Shaping a nanobody against a phage head-tail connector protein

The target is a phage gp6-like head-tail connector protein from a Chloroflexota bacterium, possibly just one domain of it: MPEFTLRENADRYLLEEITLKQLMAHVDEDIIEDFRYGERDIEESKLASALLCFFIEGTHVKEIHGHFDEETFRQEIAAHLYMKQLNGAKAATAAS

The starting binder is a nanobody: EVQLVESGGGTVQPGGSLRLSCEVSGTLSPLSVLGWDRQAPGKQRELVATIAANGYTHYADSVKGRFAISRDKDKNTVYLEMNNLKPEDTAVYYCDVNEVDLGDLTVDKSWGQGTQVTVSS

Modelled complex:
Amino acid sequence: MPEFTLRENADRYLLEEITLKQLMAHVDEDIIEDFRYGERDIEESKLASALLCFFIEGTHVKEIHGHFDEETFRQEIAAHLYMKQLNGAKAATAAS
Amino acid sequence: EVQLVESGGGTVQPGGSLRLSCEVSGTLSPLSVLGWDRQAPGKQRELVATIAANGYTHYADSVKGRFAISRDKDKNTVYLEMNNLKPEDTAVYYCDVNEVDLGDLTVDKSWGQGTQVTVSS
Repeated sequence: MPEFTLRENADRYLLEEITLKQLMAHVDEDIIEDFRYGERDIEESKLASALLCFFIEGTHVKEIHGHFDEETFRQEIAAHLYMKQLNGAKAATAAS
Repeated sequence: EVQLVESGGGTVQPGGSLRLSCEVSGTLSPLSVLGWDRQAPGKQRELVATIAANGYTHYADSVKGRFAISRDKDKNTVYLEMNNLKPEDTAVYYCDVNEVDLGDLTVDKSWGQGTQVTVSS
């Protein structure tokens, strides 16, 4: 059983308490568990998939410009984790 | 071992729509991420959209709100619906599969031959 959830590790990464490698080390556990058992922590599975997509994007920059785009990677994680609070307020009023 | 075949490209006027298709042959892991890249003449290849095995989608800012990526899991087919096309969308579009190695933090990308999309009056 992991000591921290993927969500907790994502926050720790944004706080620079763990490295990129430490963040990514167990991403497959949330994907494989969901895939194999049809389970169920939808938000953890979404975050795992989001991290894969963001990582692919950052690596694409590395192949072109010679460095992983960790700044954009961090920004996208933060947006994923915290944009719901902002959108929740907008969703209460949006109809158009 | 994985093969990707794009189709659906063509020439359209600004504001028009196209739907690209990509047939994927072979076995994909749950960690595989499918996507679309594009390359305009004289420019670097650009990541356009990705879709993870569980259906999570991610888009480049330049296409967000106009393009939609989807997949048909039964047929191993990936689609890119492109709406409100602009001249700057003119490029060769490549379907790709991305395999992330979490141990090495590397990505193995494979892509097809590409399909031309041209947006001009």

The site is almost entirely helical. The binder's CDR3 lies against a largely hydrophobic patch that includes target M24, L52, F55 and I56. CDR2 covers target S45 through E57, CDR1 sits near target D28 and L52, and the framework reaches target H60 and I64. Numbering runs sequentially along each chain and follows no antibody scheme.

Every structure and binding outcome here is a computational prediction, not a measurement. Each trial makes several swaps in the working design, the best binder so far, so their individual effects can only be inferred.

1. L31->Q/Y56->W/L102->F. Binder L31 grazes target D28 and L52, Y56 rests on target S49, A50, C53 and H80, and L102 meets target M24 and V27. The swaps tighten the binder's predicted hold, and this becomes the working design. Q31 hydrogen-bonds to target D28 and touches I31, W56 extends to target K46 and F54, and F102 spans target M24, D28 and L52. The larger rings may cover the surface more fully, though the new hydrogen bond could also contribute.

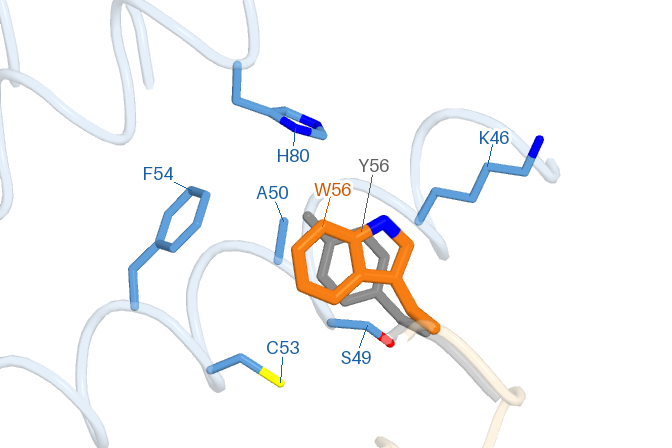
Y56->W beside target K46, S49, A50, C53, F54 and H80, with the old side chain gray, the new one orange and target residues blue. Here and below, any dashes link polar atoms that lie close in one sampled model; the text goes by what most predictions agree on, which may be fewer bonds.

2. P30->D/N54->F/V107->L. Binder P30 lies on target I31 and F35, N54 hydrogen-bonds to target S49 and the S45 backbone, and V107 touches target F55 and T59. Set against the working design, the variant is far inferior in modelled binding. The phenylalanine at 54 leans on target S45 but cannot make asparagine's hydrogen bonds. D30 puts a charge against target F35, and L107 trades target F55 for I56. Polarity looks mismatched at both 30 and 54.

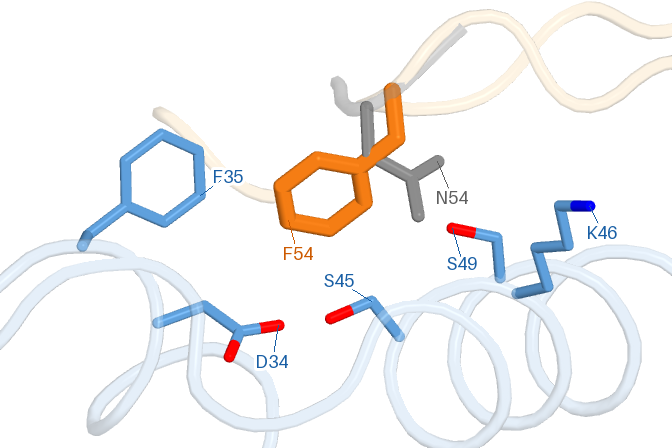
N54->F with target D34, F35, S45, K46 and S49.

3. H58->A/F102->K/V107->S. Binder H58 touches target F54 and hydrogen-bonds to E57, while F102 and V107 cover the hydrophobic patch. The affinity prediction is a steep decline from the working design. A58 hardly reaches target E57. K102 and S107 find hydrogen bonds, to the target's V27 backbone and T59 respectively, but let go of target L52 and F55. Bonds that water could also supply probably repay little of the lost packing.

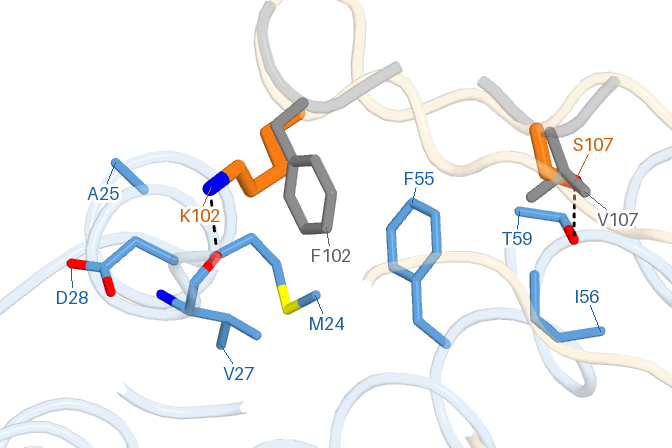
F102->K and V107->S with target M24, A25, V27, D28, F55, I56 and T59.

4. P30->V/H58->R/F102->L. Binder P30 contacts target I31 and F35, H58 meets target F54 and E57, and F102 reaches from target M24 to L52. Predicted affinity turns out much lower. V30 keeps proline's partners, and R58 forms attractive-looking salt bridges with target E57 and E76. However, L102 misses target L52, and binder A52 and N54 lose contacts at target S49 and S45. The long arginine may unsettle CDR2, and the smaller leucine may leave a gap.

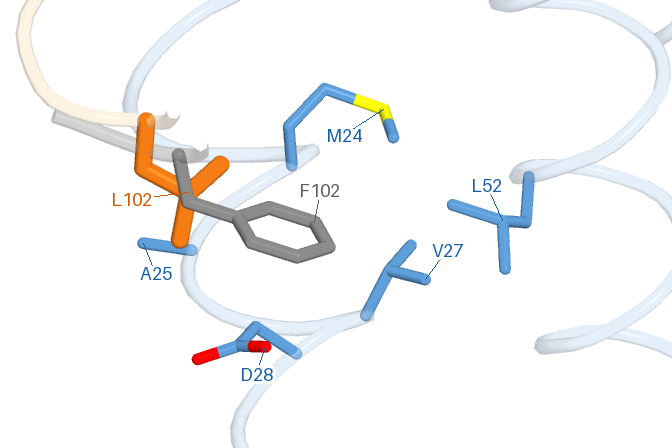
F102->L with target M24, A25, V27, D28 and L52.

5. P30->V/W56->Y/F102->L. Two of those swaps return, leaving binder H58 alone and changing W56, which spreads from target K46 to H80. The combination leaves the computed grip looser than the working design's. Y56 gives up target K46 and F54, V30 shifts to target I32, and L102 again misses target L52. Binder Q31 also loses its contacts. The loss is milder than in trial 4, and the shared swaps at 30 and 102 are plausible suspects.

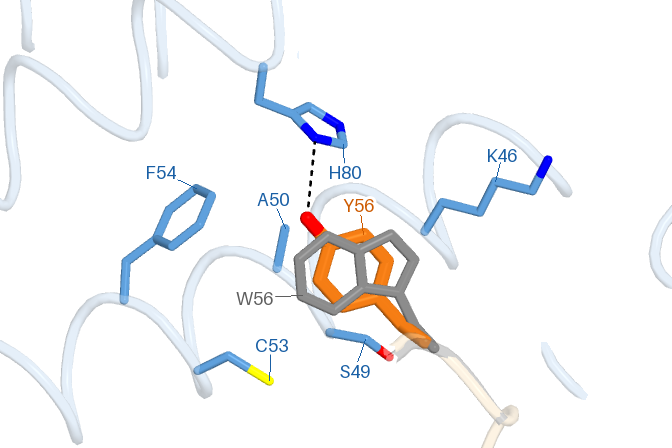
W56->Y with target K46, S49, A50, C53, F54 and H80.

6. W56->M/H58->L/N98->D. Binder W56 and H58 share the target surface around F54, with H58 bonded to target E57, and N98 touches target I56. This variant's predicted binding is far inferior to the working design's. M56 retains only target S49 and A50, L58 touches target C53 without a hydrogen bond, and D98 sets a charge beside target I56. Removing both rings probably costs CDR2 its broad fit along the helix.

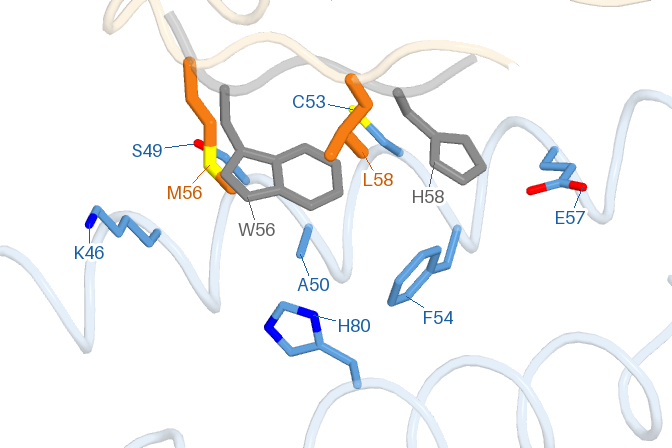
W56->M and H58->L with target K46, S49, A50, C53, F54, E57 and H80.

7. N98->Q/V100->M/L105->G. In CDR3, N98 meets target I56, V100 nestles among target L52, F55 and I56, and L105 covers target L20, K21, M24 and F55. The affinity forecast shows a sharp drop. Q98 keeps its partner, but M100 moves from target I56 toward M24, and binder F102 loses target L52. G105 scarcely brushes target F55. Deleting the leucine side chain likely uncovers hydrophobic surface and makes the loop floppier.

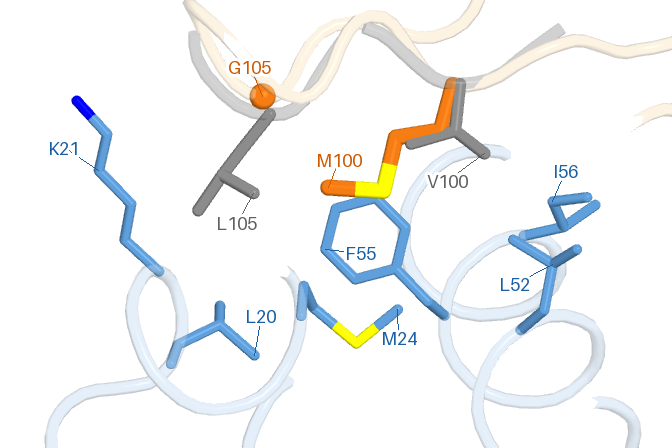
V100->M and L105->G with target L20, K21, M24, L52, F55 and I56.

8. T50->N/A52->S/V100->N. Binder T50 skims target C53, A52 sits on target S49, and V100 occupies the hydrophobic patch. Modelled affinity comes out far lower. N50 remains marginal, and S52 hydrogen-bonds to target S49 while binder N54 loses its bond to the S45 backbone. N100 keeps only target L52. A polar amide is probably a poor substitute for valine among nonpolar side chains.

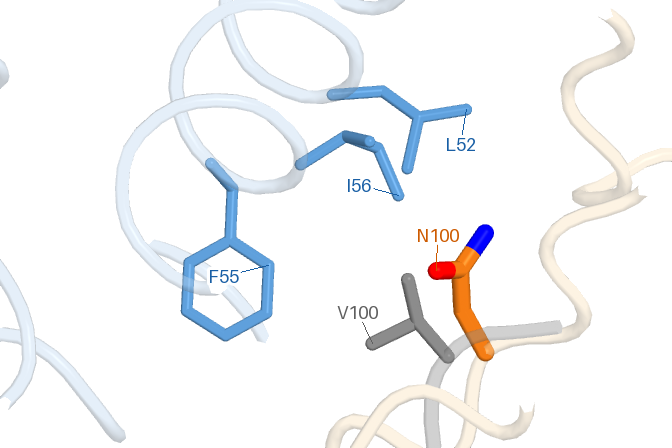
V100->N with target L52, F55 and I56.

9. T50->E/G103->Y/L105->F. Binder T50 is just within reach of target C53, G103 makes a backbone hydrogen bond with target K21, and L105 lies over target L20, K21, M24 and F55. The swaps leave the expected hold much looser. E50 packs against target C53 but brings its negative charge near target E57. Y103 has no lasting contact, and F105 misses target L20. Repulsion and the lost backbone bond are both plausible costs.

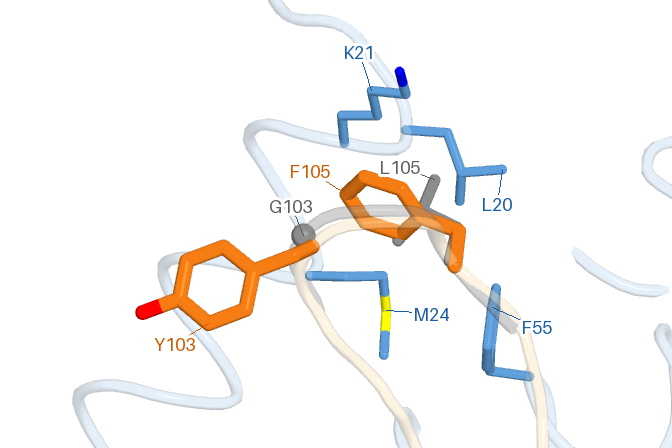
L105->F and G103->Y with target L20, K21, M24 and F55.

10. Q31->T/W56->Y/G103->K. Binder Q31 bonds to target D28 and touches I31, W56 covers the area around target C53, and G103 bonds to target K21 through the backbone. Compared with the working design, predicted binding is superior, and all three swaps carry forward. T31 keeps target I31 without the D28 bond, and K103 preserves the backbone bond. Y56 covers just target S49, A50 and C53, while binder H58 regains C53. The contacts do not readily explain the gain, but they show that neither tryptophan nor the D28 bond is essential.

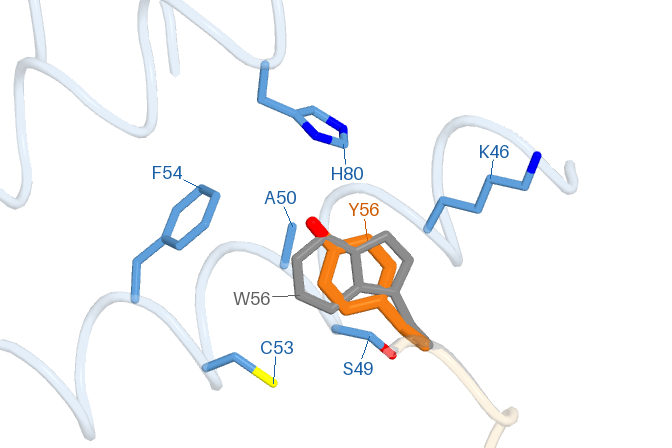
W56->Y alongside target K46, S49, A50, C53, F54 and H80.

11. T50->Q/N54->Y/V100->P. Binder T50 grazes target C53, N54 bonds to target S45 and S49, and V100 contacts target L52, F55 and I56. The computed affinity marks a decline from the new working design. Q50 settles on target C53. Y54 bonds to target D34 and touches E39 and S45, abandoning the serine hydrogen bonds, while P100 holds only target L52. The new contacts apparently fail to make up for the old ones.

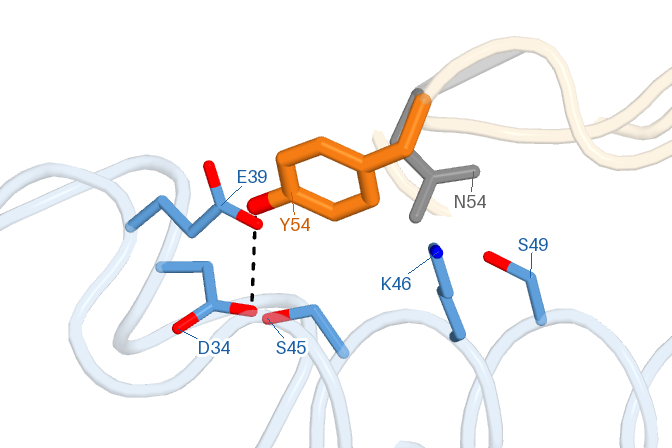
N54->Y with target D34, E39, S45, K46 and S49.

12. V33->P/A52->G/V100->A. Binder V33 and V100 both press on target L52 and I56, V100 also meets F55, and A52 rests on target S49. Predicted affinity ends up much lower. P33 keeps valine's partners, but G52 has no stable contact and A100 retains only target F55. The smaller side chains probably leave hollows, and proline may strain CDR1.

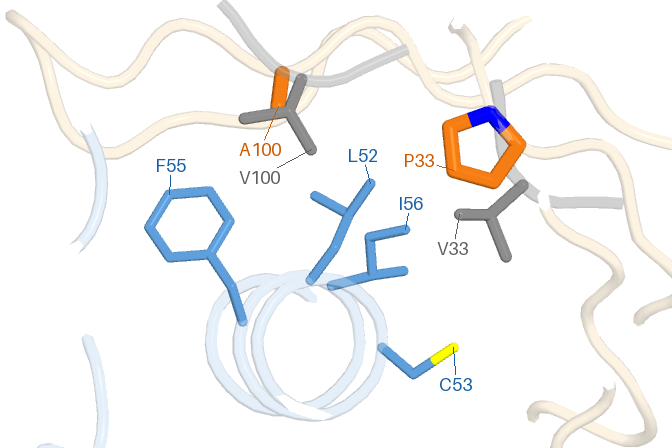
V33->P and V100->A with target L52, C53, F55 and I56.

13. P30->W/Y56->G/H58->R. Binder P30 now lies on target I32 and F35, Y56 covers target S49, A50 and C53, and H58 touches target C53 and F54 while bonding to E57 and E76. These swaps loosen the modelled hold. W30 moves onto target E29, I32 and E33, and G56 loses touch with the target. As in trial 4, R58 forms salt bridges with both glutamates, and binder N54 loses its S45 backbone bond. The charge pairs seemingly cannot offset these losses.

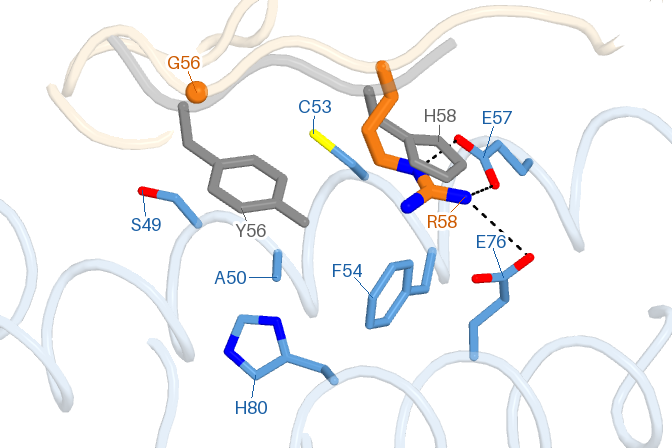
H58->R and Y56->G with target S49, A50, C53, F54, E57, E76 and H80.

14. Y56->W/N98->Y/F102->Y. Binder Y56 sits on target S49, A50 and C53, N98 on target I56, and F102 on target M24, D28 and L52. Next to the working design, the variant's expected binding is inferior. W56 adds target K46 and F54, and Y98 still touches target I56. Yet Y102 loses target L52, and binder V100 loses both L52 and I56. Tryptophan was part of the gain in trial 1, so crowding in CDR3 from the tyrosines seems the likelier cause.

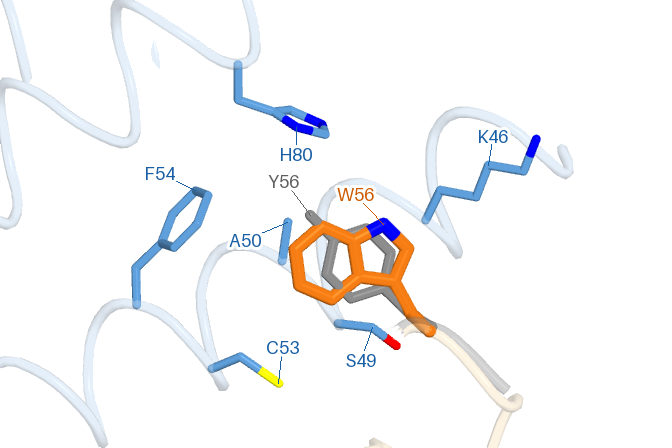
Y56->W with target K46, S49, A50, C53, F54 and H80.

15. N54->K/H58->I/N98->I. Binder N54 bonds to target S45 and S49, H58 bonds to target E57 and E76, and N98 contacts target I56. The affinity estimate falls below the working design's. K54 exchanges its hydrogen bonds for a salt bridge with target E39. Both isoleucines keep the earlier packing, but I58 cannot bond to the glutamates. Framework contacts with target H60 and E57 also slip, suggesting that CDR2's hydrogen bonds help seat the whole binder.

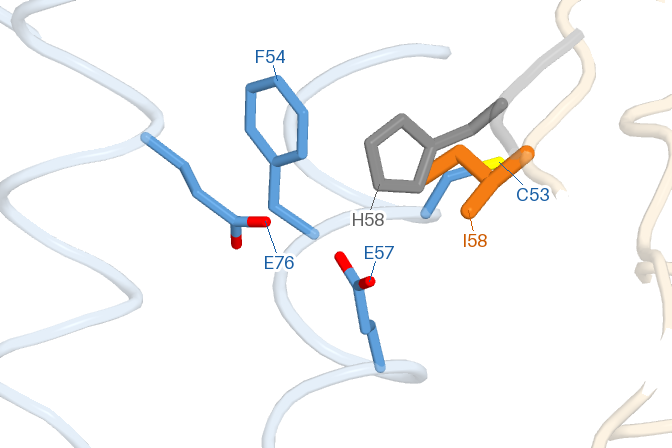
H58->I with target C53, F54, E57 and E76.

16. A52->P/V100->I/T106->I. Binder A52 touches target S49, V100 sits among target L52, F55 and I56, and T106 only brushes target F55. Computed affinity proves lower. I100 keeps all of valine's partners, and I106 makes no persistent contact. P52 reaches target C53, while binder Y56 leaves target A50 and C53 for E39, S45 and K46, and H58 loses target F54. Proline may be pushing its CDR2 neighbors out of place.

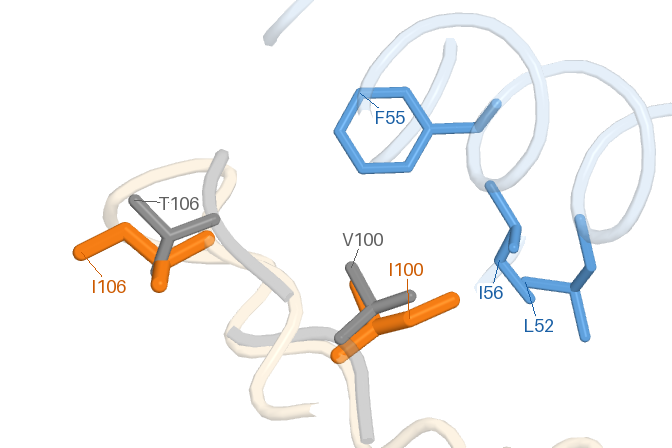
V100->I and T106->I with target L52, F55 and I56.

The best design overall comes from trial 10. It differs from the start by L31->T/L102->F/G103->K, and it is predicted to bind better, with a confidently modelled interface: EVQLVESGGGTVQPGGSLRLSCEVSGTLSPTSVLGWDRQAPGKQRELVATIAANGYTHYADSVKGRFAISRDKDKNTVYLEMNNLKPEDTAVYYCDVNEVDFKDLTVDKSWGQGTQVTVSS

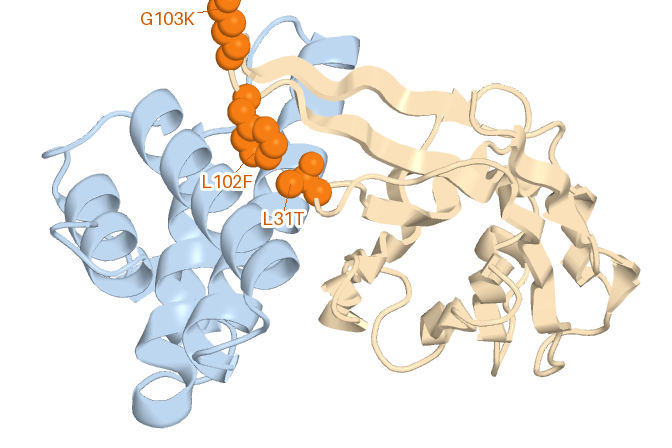
The final complex, with the target pale blue, the binder pale orange and the side chains that differ from the start as orange spheres.

The predictions favor close-fitting hydrophobic side chains over target M24, L52, F55 and I56: binder valines at 33, 100 and 107, phenylalanine at 102 and leucine at 105. Along the CDR2 face they favor a small alanine at 52, asparagine at 54 for target S45 and S49, an aromatic ring at 56, and histidine at 58, which both packs and bonds to target E57 and E76. At the edges, the preferred design has P30 and T31 against target I31, I32 and F35, a backbone bond from K103 to target K21, and its original framework contacts.

The predictions disfavor shrinking the CDR3 hydrophobics or making them polar, stripping the ring from 56, placing an acid at 50 near target E57, and putting proline at 33, 52 or 100. They also give little reason to trade CDR2's hydrogen bonds for salt bridges. Since no swap was tried alone, these preferences rest on combinations, and they are most convincing where the same loss of contact recurs.